# A minibinder against a Mesorhizobium DUF982 protein

A tryptophan provides the only aromatic side chain in this binding site, on a DUF982 domain-containing protein from an unclassified Mesorhizobium. Beside it lies a largely helical surface of leucines, valines and glycines, bordered by a lysine and glutamates. An 84-residue minibinder was edited against this surface, with each trial compared to the baseline, the best design up to that point. All structures and binding effects here were computed, not measured.

Target sequence: MSLHWFSPPVPIKVRVGLTLNVSNVEAAGAELLRFTKKGKHWRRAVECVVAFGEGQASVADVRRTFRLAAKEEGVLMPEEVS

Starting binder: MIEIMRRLLGDEIYERVERAIRAAARNGESPKEITLRLMVEFAPELRRARRENGISESTFYKMLRSVVRELAAEEKALQGLENN

Structure prediction before any mutation:
Amino acid sequence: MSLHWFSPPVPIKVRVGLTLNVSNVEAAGAELLRFTKKGKHWRRAVECVVAFGEGQASVADVRRTFRLAAKEEGVLMPEEVS
Amino acid sequence: MIEIMRRLLGDEIYERVERAIRAAARNGESPKEITLRLMVEFAPELRRARRENGISESTFYKMLRSVVRELAAEEKALQGLENN
């Protein structure tokens, strides 16, 4: 069984007034391809998604690295943790 | 590994995947970035190939990465010849 869901989602700013709640590994992968900075944290997140597919990383690992990549890209929004 | 992947995907889907790999390689994408692109862009086709052939997710993605590395290196070499 494939469980790819983030708990909680990672909110990112798509544009002024529009937040996308990135809720799974597949969505995170798609967003990584759109990022422009492509720095250290971006590279680690790409590696982590690939490692996840190969069974070498967890969903939590992908969430953590993706969140850092989103922060590096300047699009990370405050998380809704309730 | 290429011929195995062609058999798993079928000729039509394999050709689309190969074109995507070569195009991304010509655009300077790394093998890991290309692999991610395939995982995103061909998700349903890759899932179907895995299920139909009873291949574990981890084994399938290791095979995919190997094919990506091989085709990307080949395409970079060809690109070098075209530029000369």

In the starting model, the binder's helix 3 laid T35, L36, R37, M39 and V40 over the target's nonpolar patch. Binder E33 met the target's tryptophan, W42, and formed a salt bridge with K38, while binder K32 paired with target E47. Helix 4 brought S58, Y61, K62 and R65 against target G53 and E54.

## Helix 3 and the nonpolar patch

The first trial was T35→L, and the prediction was that binding went down. Binder T35 rested against target V50, and leucine did the same. Leucine would seem a natural neighbour for valine, but its extra bulk found no new partner. The contacts alone did not explain the loss.

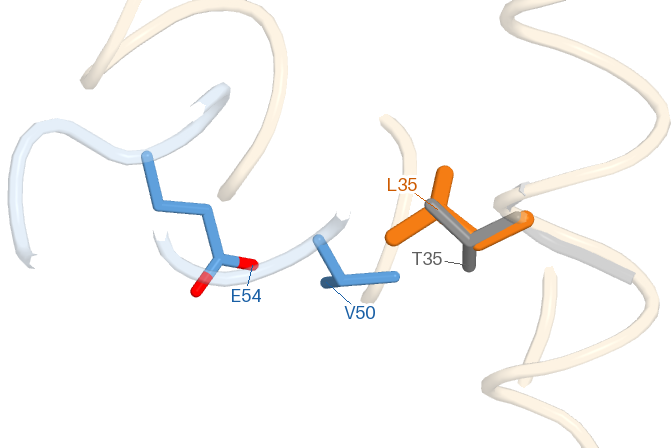
T35→L beside target V50 and E54, with the old side chain in gray, the new one in orange and target residues in blue. Only one of the repeated predictions is pictured each time, with dashes for its possible hydrogen bonds; a bond that most other predictions lack is treated as absent in the text.

After L36→Y, the predicted affinity was far lower. Binder L36 sat in the middle of the patch, touching target G29, L32, L33, V46 and V49. With tyrosine, the complex could not be modelled reliably. A rigid ring tipped with a hydroxyl was probably a poor fit for this aliphatic hollow.

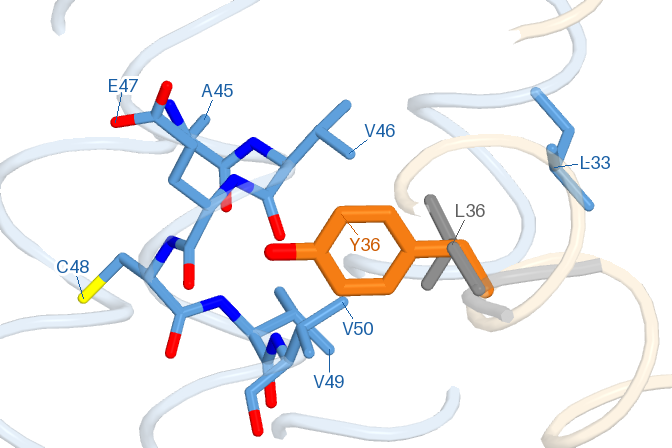
L36→Y laid onto the baseline pose, with target L33, V46, V49 and V50 among the residues drawn.

The binder with R37→E was predicted to fall far short of the baseline. Binder R37 lay against target L33, a contact that arginine can make with its long, partly nonpolar side chain. Glutamate is shorter and oppositely charged, and the variant had no dependable placement, so the effects of shape and charge could not be separated.

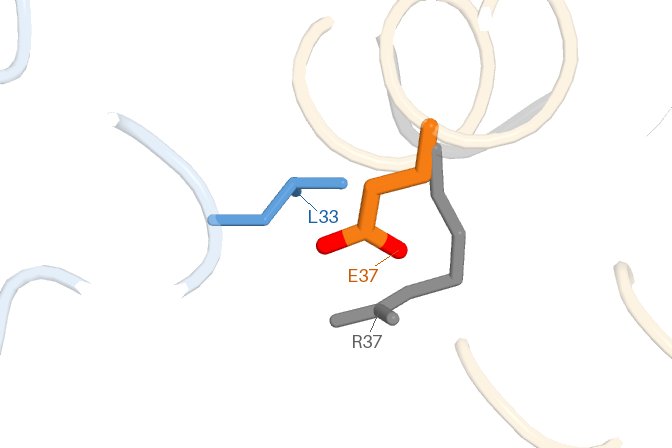
R37→E laid onto the baseline pose, next to target L33.

## The rim and the centre

When E57→K was introduced, predicted binding declined sharply. Binder E57, on helix 4, only grazed target H4 and G53, yet reversing its charge left the binding mode uncertain. Such light contacts did not account for so large an effect.

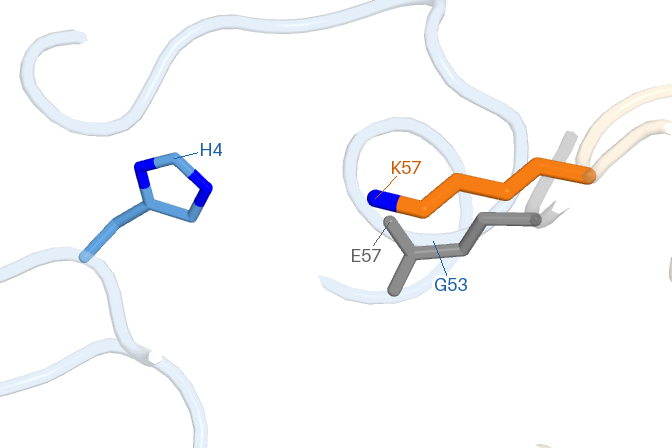
E57→K near target H4 and G53.

For L36→H, the calculation put binding far down. Histidine brought a polar ring to the spot where leucine had nestled among target L32, L33, V46 and V49, and no trustworthy complex emerged. Burying ring nitrogens costs energy unless they find hydrogen-bond partners, which these side chains could not have supplied.

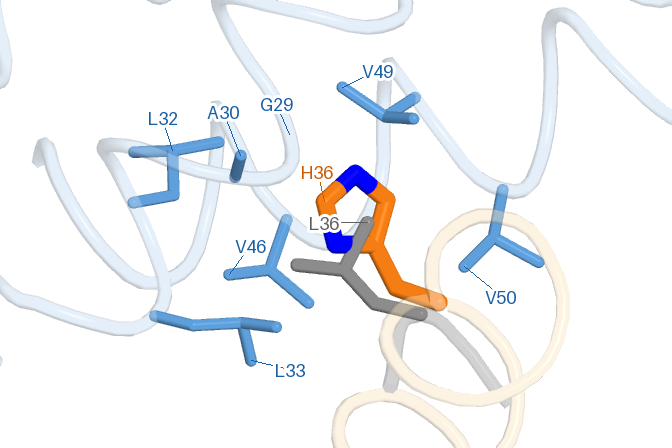
L36→H laid onto the baseline pose, among target G29, A30, L32, L33, V46, V49 and V50.

## The charged flanks

After R65→Y, the computed affinity was much lower. Binder R65 both lay along target E54 and formed a salt bridge with it. Tyrosine has no positive charge to offer a carboxylate. The variant could not be placed with any certainty, but loss of the ion pair was a plausible cause.

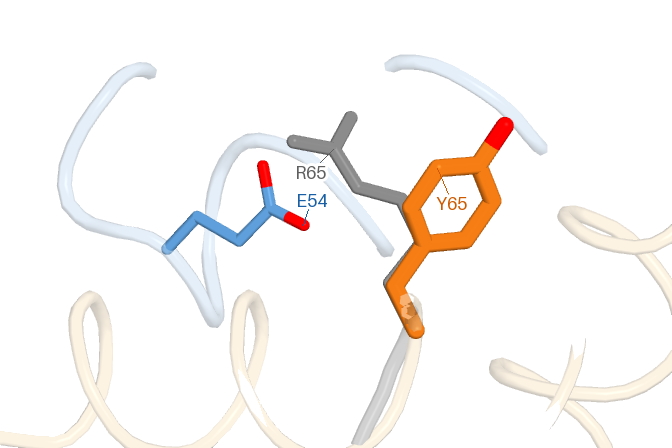
R65→Y laid onto the baseline pose, beside target E54.

The binder with K62→L underperformed the baseline by a wide predicted margin. Binder K62 also leaned on target E54, though without a salt bridge, and the leucine variant had no well-defined position on the target. A flexible, positive side chain probably suited this acidic neighbourhood better than a branched hydrocarbon.

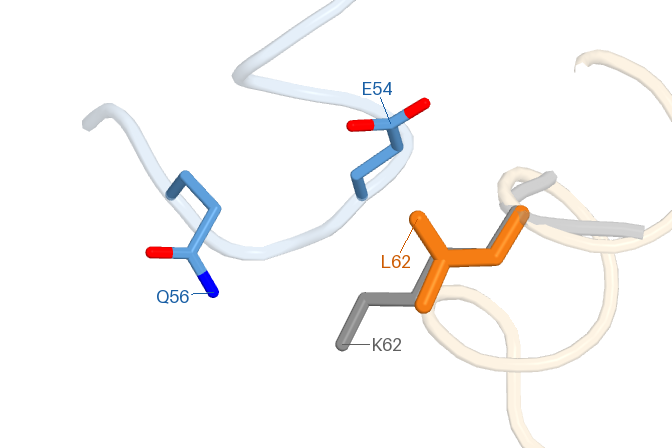
K62→L laid onto the baseline pose, near target E54 and Q56.

With E33→D in the baseline, modelled binding dropped steeply. On the opposite flank, binder E33 rested against target W42 while reaching K38 for its salt bridge. Aspartate kept the charge but was one methylene shorter, and the arrangement of the two proteins became uncertain. This suggested that reach mattered, although aspartate's weaker preference for helices may also have contributed.

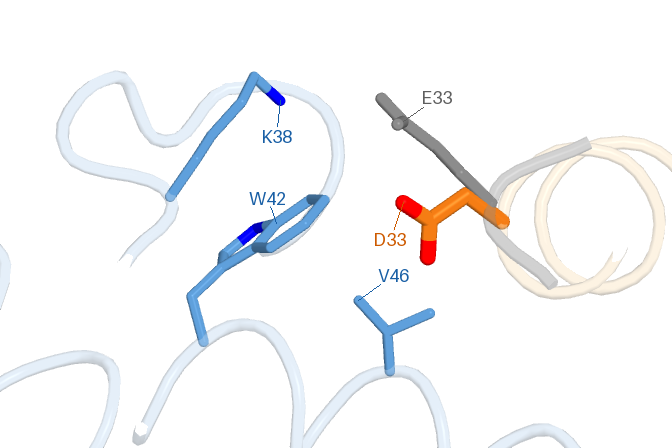
E33→D laid onto the baseline pose, near target K38, W42 and V46.

## Helix 4 beside G53

The call for E57→W was a large fall in predicted binding. Tryptophan replaced the binder glutamate that skimmed target H4 and G53, and the model gave no reliable complex. A large nonpolar surface had fared as poorly as a positive charge, without any contacts to show why.

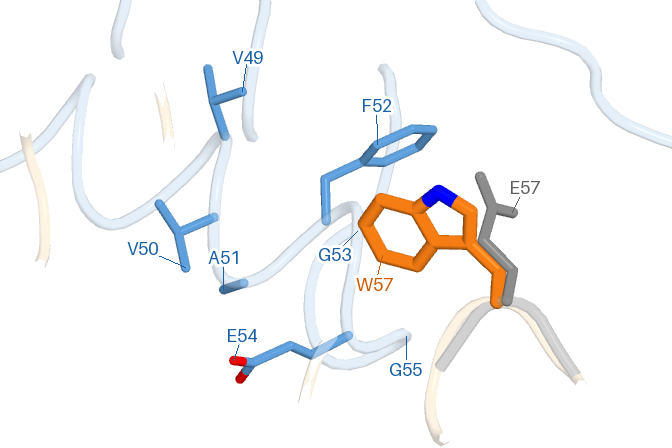
E57→W laid onto the baseline pose, alongside the target stretch from V49 to G55.

After E57→V, the expected affinity was again far lower. This variant could be placed, with valine still brushing target G53 but no longer H4. Valine is small and neutral, so neither bulk nor positive charge could explain all the losses at this position. Each replacement had removed the glutamate, whose charge or role within the binder may have mattered more than its faint contacts implied.

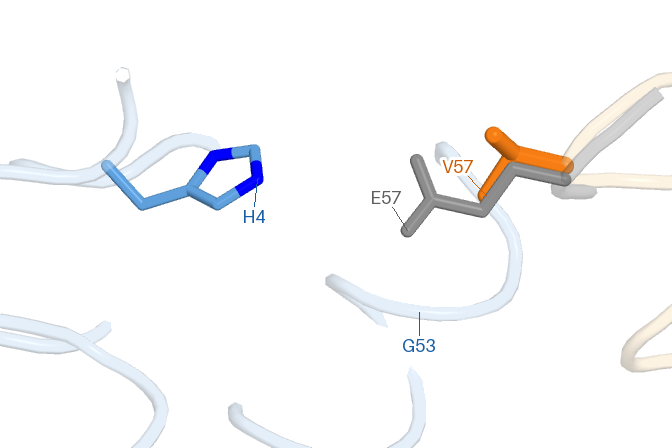
E57→V near target H4 and G53.

## Helix 3 around L33 and W42

The binder with E33→W was predicted to bind much more weakly than the baseline. In principle an indole could stack with target W42, but it could not replace the glutamate's salt bridge to K38. No convincing complex formed in the model, so there was no evidence of stacking to offset that loss.

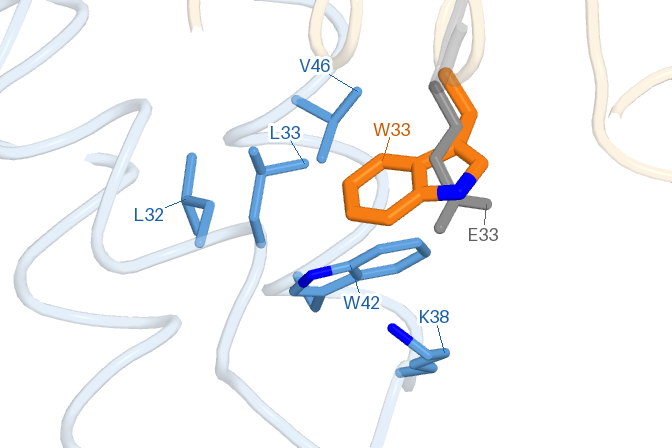
E33→W with target L32, L33, K38, W42 and V46.

When R37→W was introduced, predicted binding declined. Tryptophan lay against target L33, as the binder's arginine had, and gained no other partner. Its broad face could presumably cover the leucine, but keeping that contact was not enough to match arginine.

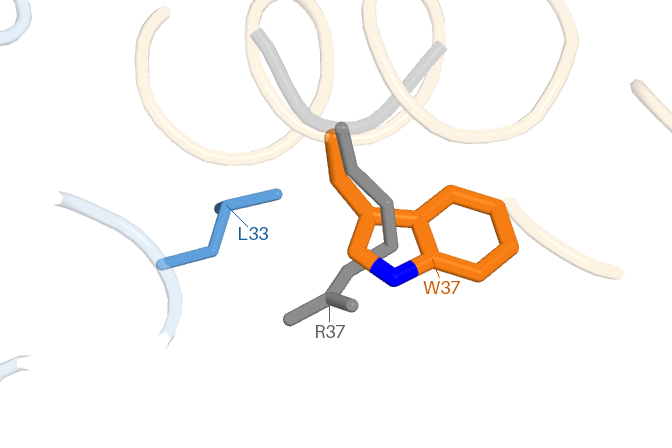
R37→W beside target L33.

For L36→V, predicted binding was about flat, and the baseline stayed. The smaller valine kept target G29, L33 and V49 but lost L32 and V46. Nearby, binder K32 gained a contact with target V50 as M39 lost one. The hollow seemed able to accept a smaller aliphatic residue, with some adjustment around it.

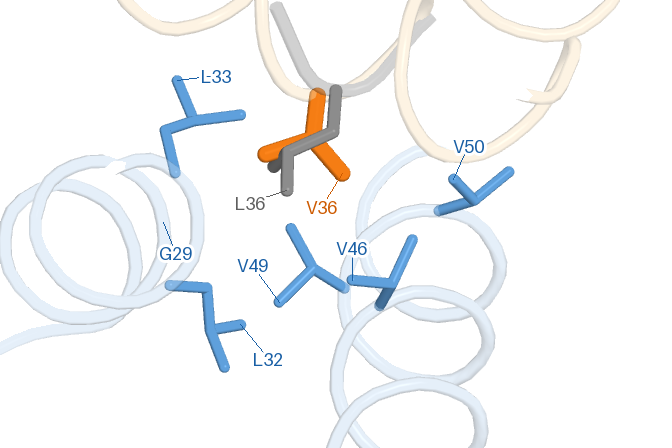
L36→V among target G29, L32, L33, V46, V49 and V50.

After R37→K, the modelled affinity was far lower. Lysine preserved the charge and much of the length of the arginine that had rested on target L33, yet the variant had no reliable placement. Positive charge alone was therefore insufficient. Arginine and tryptophan both end in flat groups, which might explain why they fared better here than lysine or glutamate.

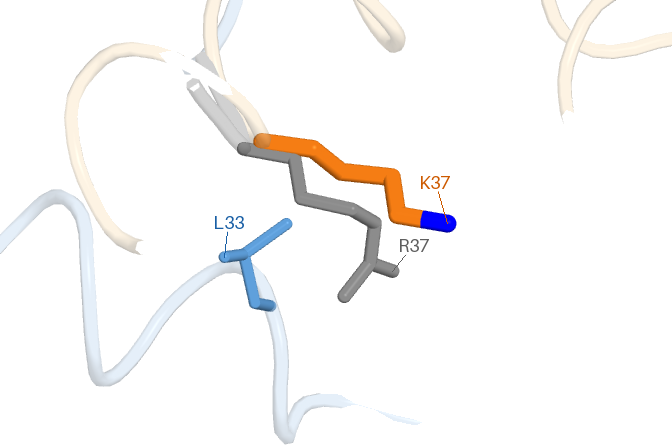
R37→K beside target L33.

The binder with L36→I trailed the baseline badly in the prediction. Isoleucine kept target G29, L33, V46 and V49, and exchanged L32 for V50. Binder K32 and R65 also picked up V50, while T35 and M39 lost it and V40 lost L33. Branching near the backbone could not be the whole explanation, since valine shares it. More likely, that branch combined with an extra carbon unsettled the neighbouring nonpolar contacts.

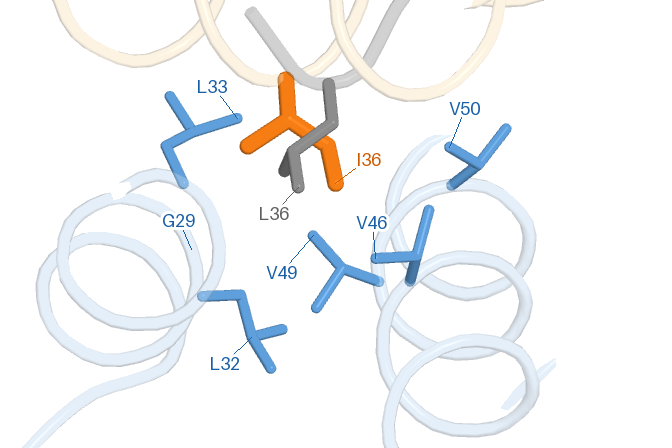
L36→I among target G29, L32, L33, V46, V49 and V50.

## The G53, E54 and E47 edge

When Y61→A was introduced, predicted binding improved, and this design became the baseline. Binder Y61 had touched target G53, whereas alanine touched both G53 and E54. Elsewhere, binder M39 lost its contact with V50. Glycine leaves the target's backbone exposed, and a methyl group probably let helix 4 settle against it more comfortably than a bulky ring had.

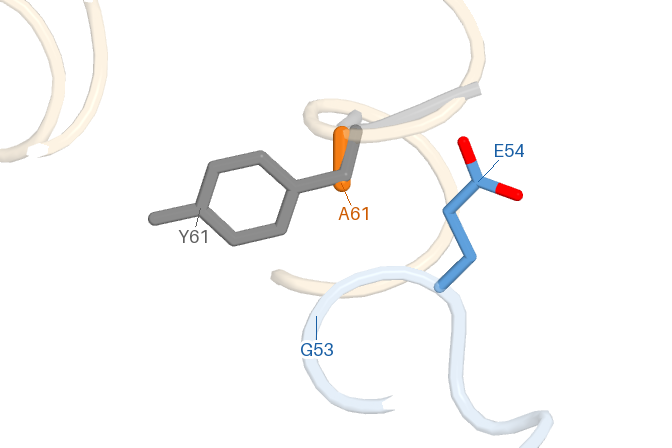
Y61→A against target G53 and E54.

The next trial added K32→A to that baseline. Predicted binding went up, and the edit was carried forward with Y61→A. Binder K32 had lain against target E47, and alanine kept that contact, although it could not form the salt bridge seen in the starting model. Binder R65 now touched V50 and no longer lay along E54, while keeping their ion pair. An exposed salt bridge can be worth little in water, and the small, helix-favoring alanine may have allowed a better fit.

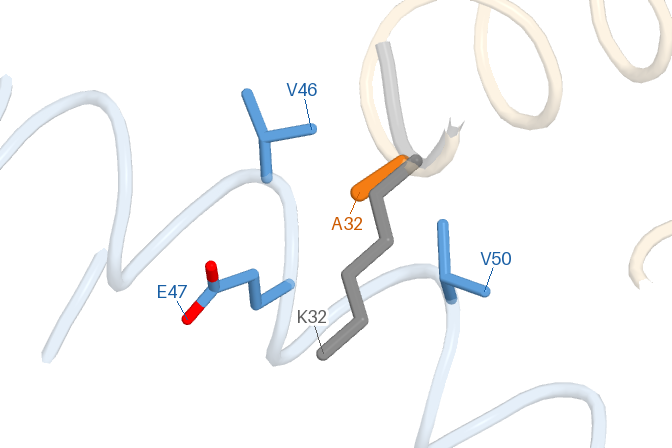
K32→A near target V46, E47 and V50.

## Along helix 3

After A43→P, the predicted affinity was lower than that of the baseline carrying both alanine edits. Neither residue at binder position 43 made a lasting contact with the target, so the effect was probably indirect. Proline lacks a backbone amide hydrogen and may have distorted helix 3, which carries much of the interface.

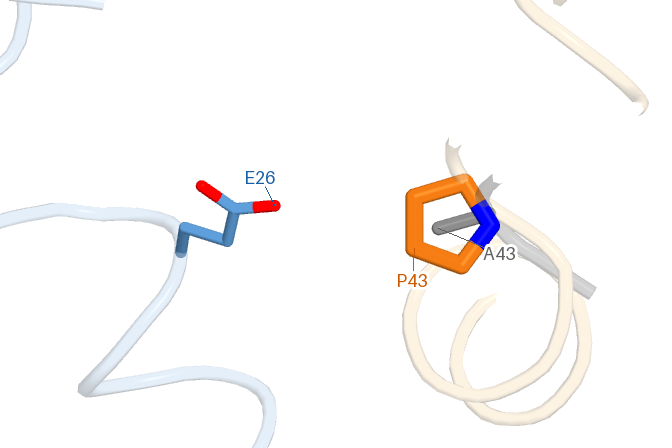
A43→P with target E26.

The binder with E33→Y also underperformed the baseline in the prediction. Tyrosine kept the contact with target W42 and added L33 and V46, but gave up the salt bridge to K38. Binder R37 also ceased to sit near the like-charged K38. Neither the extra nonpolar contact nor that relief appeared to repay the lost ion pair. With the aspartate and tryptophan results, this pointed to a need for both negative charge and sufficient reach.

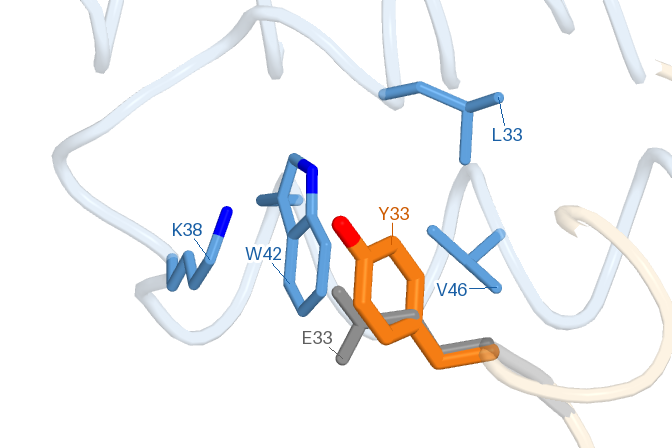
E33→Y among target L33, K38, W42 and V46.

## What the target wants

The best design overall carried Y61→A and K32→A. It was predicted to bind far better than the starting binder, with a confidently modelled interface.

Final binder: MIEIMRRLLGDEIYERVERAIRAAARNGESPAEITLRLMVEFAPELRRARRENGISESTFAKMLRSVVRELAAEEKALQGLENN

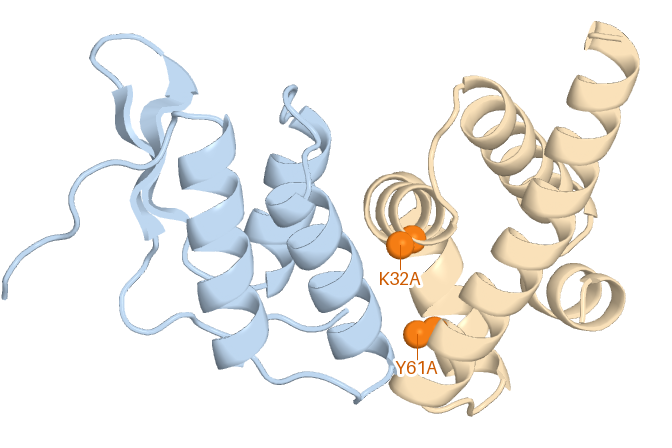
The final complex, with the target in pale blue, the binder in pale orange and the side chains that differ from the start as orange spheres.

The predictions favor an aliphatic centre on an unbroken helix 3. Binder L36 filled the space among target G29, L32, L33 and V46, and valine did about as well, whereas isoleucine, histidine and tyrosine are best avoided. Around it, T35 met target V50, the unedited V40 met A30 and L33, and R37 covered L33. Arginine was preferred to every replacement tried there, despite its closeness to target K38.

On the flanks, the predictions favor long, charged side chains: binder E33 to span target W42 and K38, R65 to pair with E54, and K62 alongside that same glutamate. Binder E57 is also worth keeping, although its contacts did not reveal why.

At binder positions 32 and 61, facing target E47 and the G53–E54 edge, the predictions favor alanine over the original large residues. They argue against proline at position 43 and against adding hydrophobic bulk simply to gain contact, since every aromatic residue introduced lowered the computed binding.